# Tuning a minibinder against a bacterial DNA methyltransferase

The starting design is a 73-residue minibinder that lays its second strand alongside a strand of its target, a bacterial adenine-specific DNA methyltransferase. Its first strand and two helices cover the surrounding surface.

Target sequence: MSKEILIKSKKRVQKHGEVFTPSWMVEKMLDVDDIKKCCENLTATFLEPSVGEGAFLTAILRRKLNMVAEMYSADINQFESFSLYALSTLYGIELLDDNVQMCVMNLYQEYYECYFTIAQKFNIKLKKKVLDSAKCIIKSNIRQGNFLTQLTASGDMIVFCEWKMAKRMTKQTKNIAVSRTEYTLQDIYSKEENKIGTLVNKIRPLINNQQSLFDCDEQLVIKPDKYRYVTVKITEIYKEEMERYE

Starting binder: MKTVLEKIQELFLEYQAARGSGIGAFFFLGKRGDKPFVVIFSAFSDDDDDDDDEEKFDRALRRAERRLRRRRR

The predicted pose of the binder on its target:
């Protein structure tokens, strides 16, 4: 049996088990002029409200990382900062947790492979902090939930992080400091801006019988107005550093 | 007047309908501050996997491009 026949059969089985967007469809959509320009724009963000296993986001990431490798890789430090920022612009919502986990893995694998290729060109080993920061960003940006109800399966509000450069970038910029600010899905498309670094209370209080047995001020709600994310170099995001805030 | 999120959710409902019956392409392009943002999704039905899927998708994509231009006006 030829290799071509096996490849076609494998793709066919995957299509029957899941609704997959074929790669040719993905590429045609990303080639629409206005969309293509956004893939080449470092700061343009993308949301896929039913991300599946991440075919669109993975393809968008590949295009953005190719642009970063071409434009923002004077040294490995510049690539590390700008590639993490490019990754931070990609958001997804997926109802099925298994698909969320696959999307997270696919995005991480794409990031890892690009970073590995560039690091080899510089004859430098990959830095664990950069990879851990990539994981942190992906897990923050790929959320389980229902786009229409705006809720997770547990009934909490879907929360995204806005990753914002602390200073305006130039071609000479080598390190990027970012703020990390939480928004509900409703708020991120509104004109309201949360204070930098703040968290959203995404945990809904229990209303029924179980709640009556516990002191609510101790255990069930983390008070987000007490803590905020510290603005840090994007390569240090993995620490998820917070400070007390009044 | 409809919020930005409500406009995106209306497109998402069209996407959900397309997943059940055919092939579709959907975009929303907006701005948050001075940063562009894109919301993107597509539908592909494999119930009737025939040879003209790409042609059907090209028509759906042209509709989505026309929609995108009208919203910018």
């Amino acid at each position: 049996m030829s290799k071509e026949i096996l490849i076609k059969s494998k793709k066919r089985v995957q299509k029957h088990g899941e609704v997959f967007t074929p790669s040719w469809m993905v590429e045609k959509m990303l080639d629409v002029d206005d969309i293509k320009k956004c893939c080449e724009n470092l700061t343009a963000t993308f949301l896929e409200p039913s991300v599946g296993e991440g075919a669109f986001l993975t393809a968008i990431l590949r295009r953005k990382l190719n642009m970063v490798a071409e434009m923002y890789s004077a040294d490995i430090n510049q690539f590390e900062s700008f590639s993490l920022y490019a990754l931070s612009t990609l958001y997804g919502i997926e109802l099925l947790d298994d698909n969320v986990q696959m999307c997270v893995m696919n995005l991480y694998q794409e990031y890892y492979e690009c970073y590995f290729t560039i690091a080899q060109k510089f004859n430098i080993k990959l830095k664990k902090k950069v990879l851990d920061s990539a994981k942190c960003i992906i897990k923050s940006n790929i959320r389980q939930g229902n786009f229409l109800t705006q809720l997770t399966a547990s009934g909490d509000m879907i929360v995204f992080c806005e990753w914002k450069m602390a200073k305006r970038m130039t071609k000479q910029t080598k390190n990027i400091a970012v703020s990390r600010t939480e928004y509900t899905l409703q708020d991120i498309y509104s004109k309201e801006e949360n204070k930098i670094g703040t968290l959203v209370n995404k945990i809904r209080p229990l209303i029924n019988n179980q709640q009556s047995l516990f002191d609510c001020d101790e255990q069930l709600v983390i008070k987000p107005d007490k803590y905020r994310y510290v603005t840090v170099k994007i390569t240090e995001i993995y620490k998820e550093e917070m400070e007390r805030y009044e | 007047m409809k919020t930005v999120l409500e406009k995106i959710q209306e497109l998402f409902l069209e996407y959900q309908a397309a997943r059940g019956s055919g092939i579709g392409a959907f975009f929303f392009l907006g701005k948050r501050g001075d940063k562009p943002f894109v919301v993107i999704f597509s539908a592909f039905s494999d119930d009737d996997d025939d040879d003209d899927d790409e042609e059907k998708f090209d028509r759906a994509l042209r509709r989505a491009e026309r929609r995108l231009r009208r919203r910018r006006r």

Binder Pro36, Val38 and Ile40 make the backbone hydrogen bonds to target Thr45 and Leu47. The binder's first helix rests against target Phe147, Leu148 and Tyr189, while its second runs past target Trp24, Lys28 and Val32.

All structures here, and all gains, losses and ties, are computed rather than measured. Each candidate is a mutated copy of the running best and is compared with it.

## The pairing strand and its neighbours

The binder bearing proline in place of Val38 and alanine in place of Ser42 is predicted to underperform the running best by a wide margin. Position 38 loses target Ile35 and its backbone hydrogen bond to Thr45, position 42 loses target Met29, and the binder shifts. Proline has no amide hydrogen to donate, so damaged strand pairing is a plausible cause, though this candidate alone cannot separate the mutations.

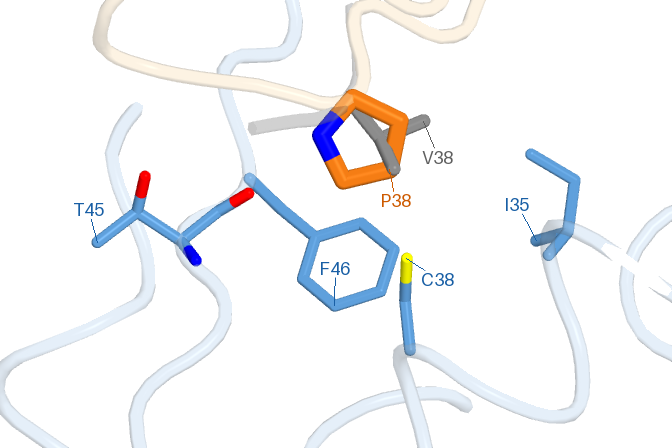
Proline (orange) in place of binder Val38 (gray), with target Ile35, Cys38, Thr45 and Phe46 in blue. These views use one predicted model apiece and draw its polar contacts as dashes; the description keeps to bonds found in a majority of the models.

Here's what serine in place of Ala43 does: it sharply lowers predicted affinity. The alanine only grazes target Met25, and the serine has no lasting partner. The binder moves, with its Tyr15 leaving target Ser50 and its Phe27 leaving target Val32. The local contacts don't explain so large a loss.

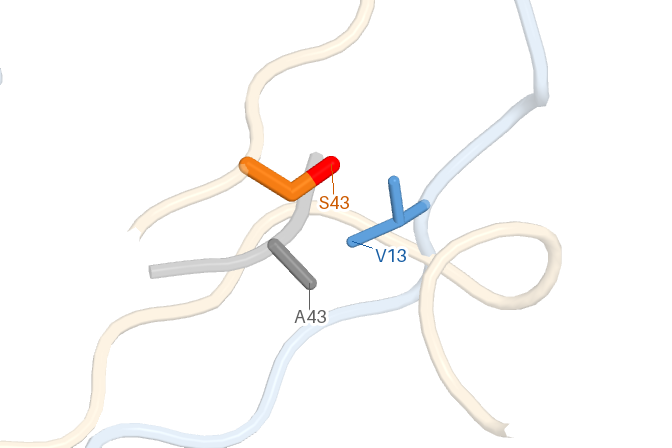
Serine in place of binder Ala43, with target Val13.

Substituting tyrosine in place of Gln9 and methionine in place of Pro36 reduces modelled affinity. The tyrosine gives up a hydrogen bond to the backbone of target Leu148 and gains one to Gln150. The methionine keeps proline's contacts with target Ala44 and Thr45. Nearby, binder Leu5 and Lys35 lose target Leu185 and Thr43 respectively, but either mutation could be responsible.

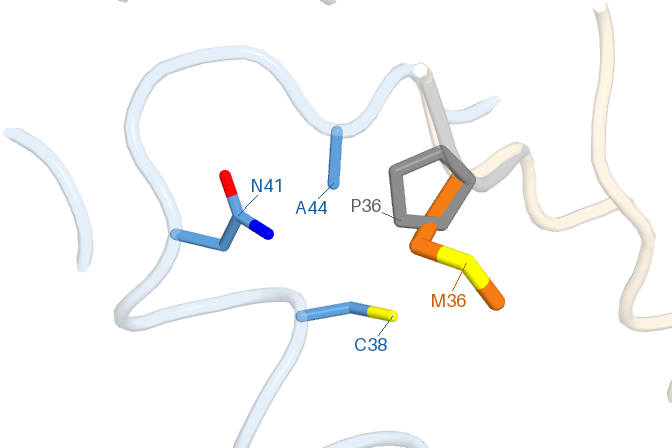
Methionine in place of binder Pro36, with target Cys38, Asn41 and Ala44.

With methionine in place of Val39, the binder is expected to fall far short of the running best. The longer side chain keeps target Leu47 and Pro49 and also reaches Phe147. However, the binder resettles, and its Arg32 loses a hydrogen bond to target Tyr183. Compact, strand-friendly valine probably fits this space better.

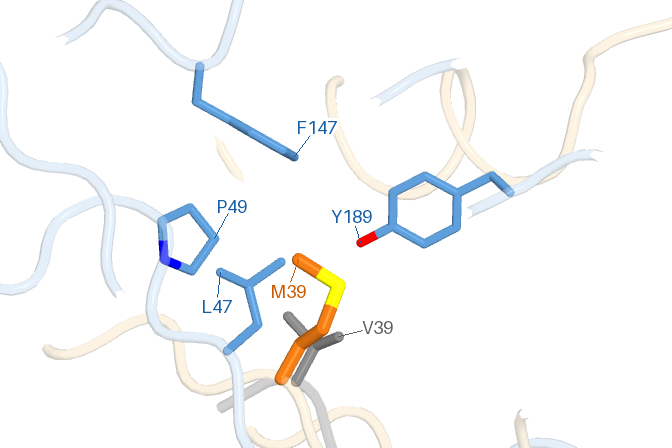
Methionine in place of binder Val39, with target Leu47, Pro49, Phe147 and Tyr189.

Tryptophan in place of Phe26 sends computed affinity steeply down. On the first strand, the phenylalanine just brushes target Met29, whereas the tryptophan meets target Leu6. The binder shifts and loses contacts with target Ser50, Val32 and Ser190, suggesting that the larger ring is accommodated at the expense of the wider fit.

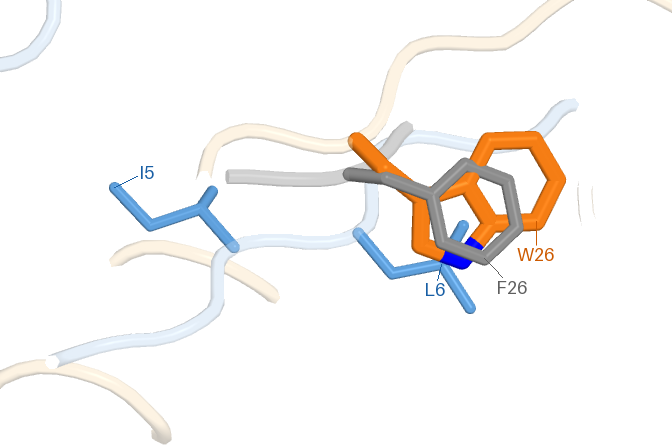
Tryptophan in place of binder Phe26, with target Ile5 and Leu6.

On its own, alanine in place of Ser42 enhances predicted affinity. Both side chains lie against target Met29 and Phe56, so the likely benefit is removing a hydroxyl from greasy surroundings. This candidate becomes the running best, and it points to proline as the problem in the earlier pair.

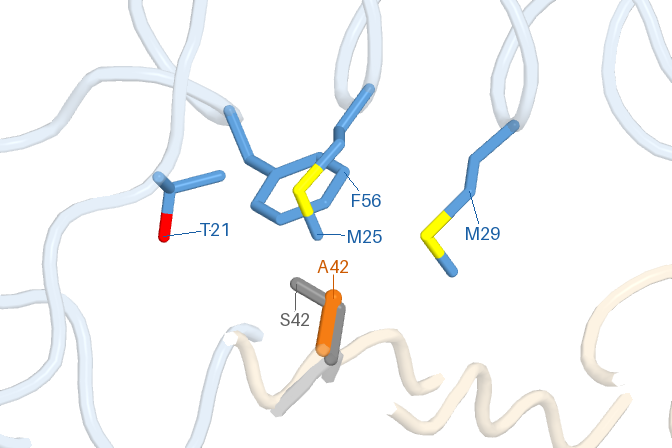
Alanine in place of binder Ser42, with target Thr21, Met25, Met29 and Phe56.

## The hydrophobic patches and their rim

The binder carrying leucine in place of Ile8 and glutamine in place of Phe44 is predicted to trail the running best. The leucine keeps target Phe147 and Tyr189. At the end of the second strand, the glutamine holds target Met25 but trades Pro22 for Val19. Losing an aromatic ring against proline may be the cost, though neither mutation is tested alone.

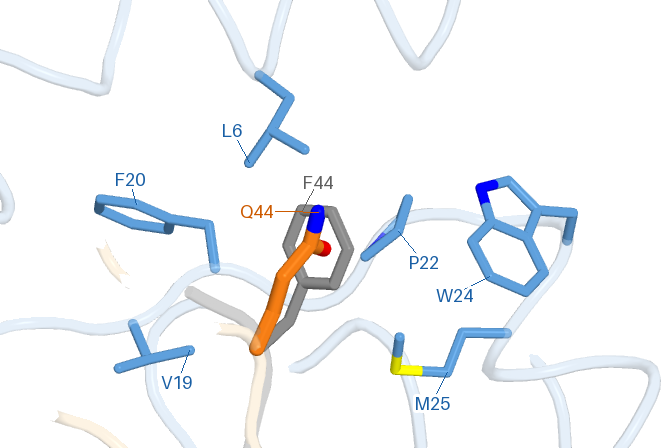
Glutamine in place of binder Phe44, with target Val19, Pro22 and Met25.

Put isoleucine in place of Phe12 and glutamine in place of Phe27, and modelled affinity drops heavily. Position 12 loses target Ser50. The glutamine hydrogen-bonds to the backbone of target Met29 but gives up Val32 and Ile35, and the shifted binder's Val4 and Ile8 leave target Tyr189. Reduced hydrophobic coverage at either site could account for this.

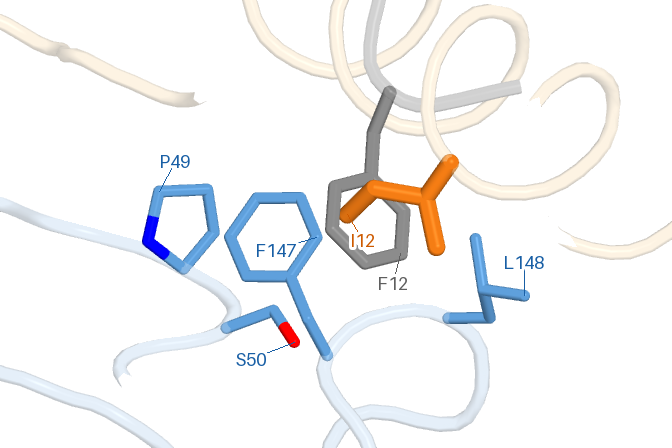
Isoleucine in place of binder Phe12, with target Pro49, Ser50, Phe147 and Leu148.

Glycine in place of Lys35 is roughly neutral for predicted affinity. The lysine, at the start of the second strand, touches target Thr43, while glycine finds no stable partner. That contact seems to matter little, and the running best keeps its lysine.

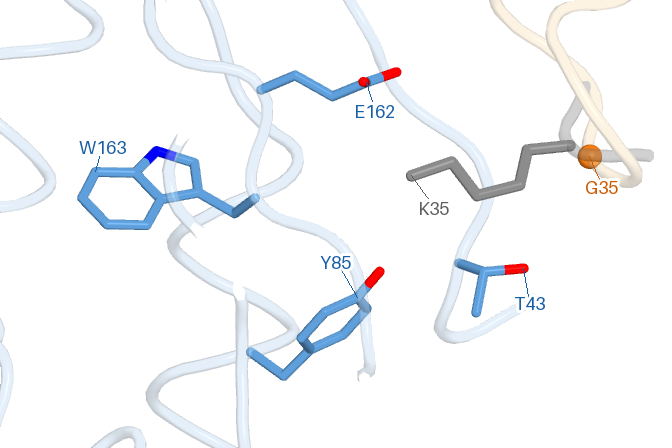
Glycine in place of binder Lys35, with target Thr43, Tyr85, Glu162 and Trp163.

The binder with leucine in place of Phe27 and tyrosine in place of Phe44 is predicted to outperform the running best. The leucine keeps target Met29 and Ile35 but drops Val32, and the tyrosine retains target Pro22 and Met25. Binder Ala42 also loses target Met29. Both mutations preserve nonpolar surface, but the contacts don't explain the gain or show which one supplies it. Both are carried forward.

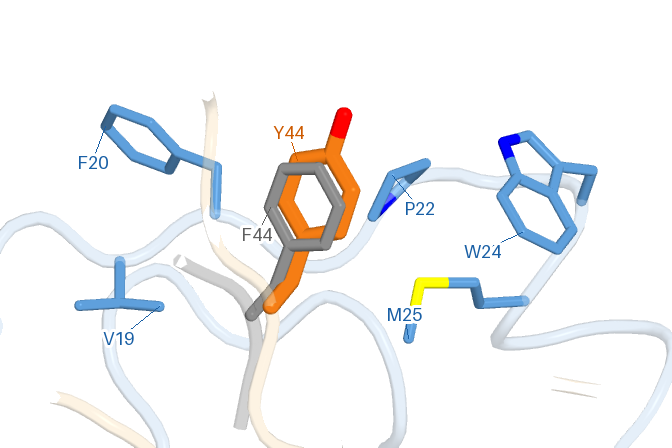
Tyrosine in place of binder Phe44, with target Val19, Phe20, Pro22, Trp24 and Met25.

## The acidic loop and the strand leading into it

Here's what glutamate in place of Asp47 does: it leaves computed affinity about where it was. Neither acid engages the target steadily from this loop, so a little extra length has no obvious use. Aspartate stays.

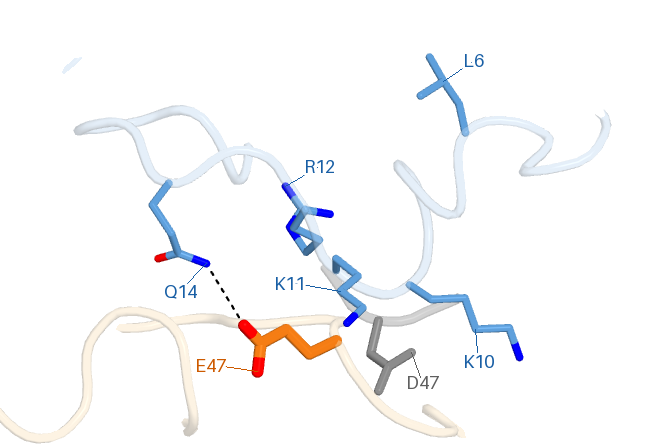
Glutamate in place of binder Asp47, with target Lys10, Lys11 and Arg12.

Arginine in place of Ala42 greatly reduces expected affinity. It still touches target Phe56, but binder Tyr44 loses target Pro22, and binder Tyr15 loses a hydrogen bond to target Ser50. With alanine ahead of both serine and arginine, this site appears to prefer something small and nonpolar.

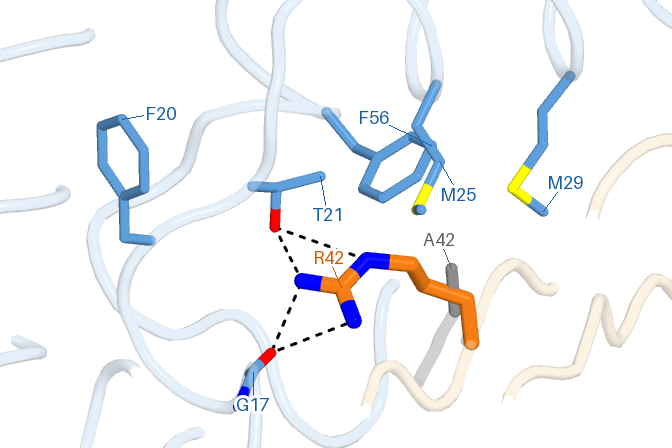
Arginine in place of binder Ala42, with target Phe20, Thr21, Met25, Met29 and Phe56.

The binder bearing methionine in place of Phe41 is predicted to perform much like the running best. Either side chain covers target Pro49, although binder Gln9 now loses its hydrogen bond to target Leu148. A flexible hydrophobic chain can apparently stand in for the ring, but the mutation is not kept.

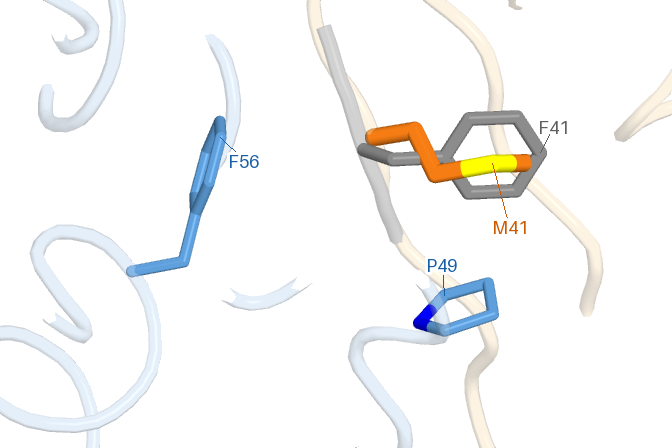
Methionine in place of binder Phe41, with target Pro49 and Phe56.

## The first helix and the sheet's side chains

Tyrosine in place of Phe12, together with proline in place of Asp46, leaves modelled affinity essentially unchanged. The tyrosine loses target Ser50 but stays against Pro49, Phe147 and Leu148, presumably doing most of the old ring's job. In the loop, proline skims target Lys10, where aspartate had no regular contact. Neither is adopted.

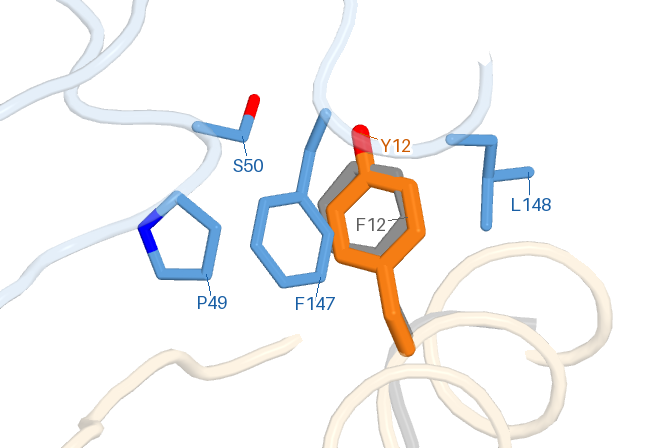
Tyrosine in place of binder Phe12, with target Pro49, Ser50, Phe147 and Leu148.

Methionine in place of Arg32 with phenylalanine in place of Val38 strongly reduces predicted affinity. The arginine forms a salt bridge with target Glu162 and hydrogen bonds to Tyr183 and the Ile188 backbone, while methionine merely leans on Ile188. The phenylalanine preserves strand pairing and adds target Asp34. The lost polar network is a reasonable suspect, but extra bulk at position 38 may also hurt.

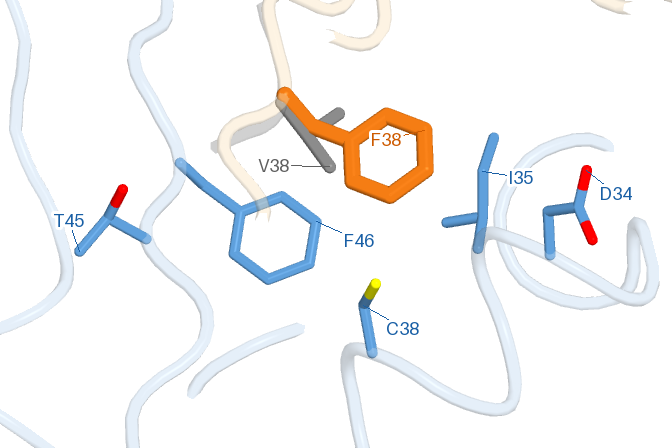
Phenylalanine in place of binder Val38, with target Asp34, Ile35, Cys38, Thr45 and Phe46.

## The interface as a whole

The best design has leucine in place of Phe27, alanine in place of Ser42 and tyrosine in place of Phe44. It is predicted to bind better than the start, and its interface is modelled with confidence.

Final binder: MKTVLEKIQELFLEYQAARGSGIGAFLFLGKRGDKPFVVIFAAYSDDDDDDDDEEKFDRALRRAERRLRRRRR

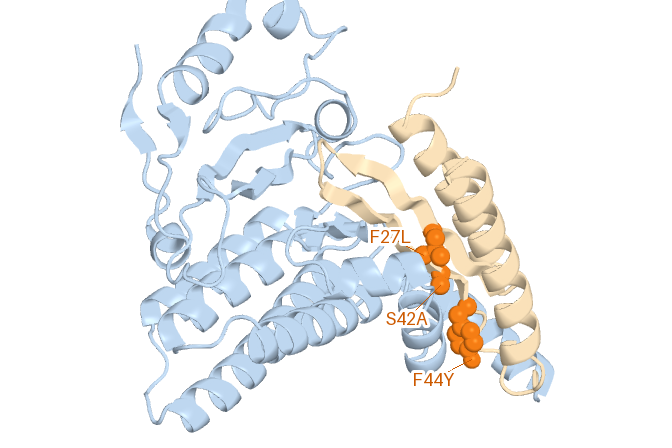
The final complex, with the target pale blue, the binder pale orange, and binder Leu27, Ala42 and Tyr44 as orange spheres.

The predictions favor a binder whose backbone pairs with target Thr45 and Leu47, with compact valines at binder positions 38 and 39 and alanine at 42, facing target Phe56. Around that strand, they favor a hydrophobic residue at 27 against target Met29 and Ile35, an aromatic at 44 against target Pro22 and Met25, and another at 12 against target Pro49, Phe147 and Leu148. Arginine at 32 also looks worth keeping for target Glu162, though these surrounding preferences all rest on paired mutations.

Binder positions 35, 41, 46 and 47 tolerate the changes tried. The predictions argue against proline at 38, serine at 43, a long charged residue at 42, and larger side chains at 26 or 39, whose new contacts come with a displaced binder.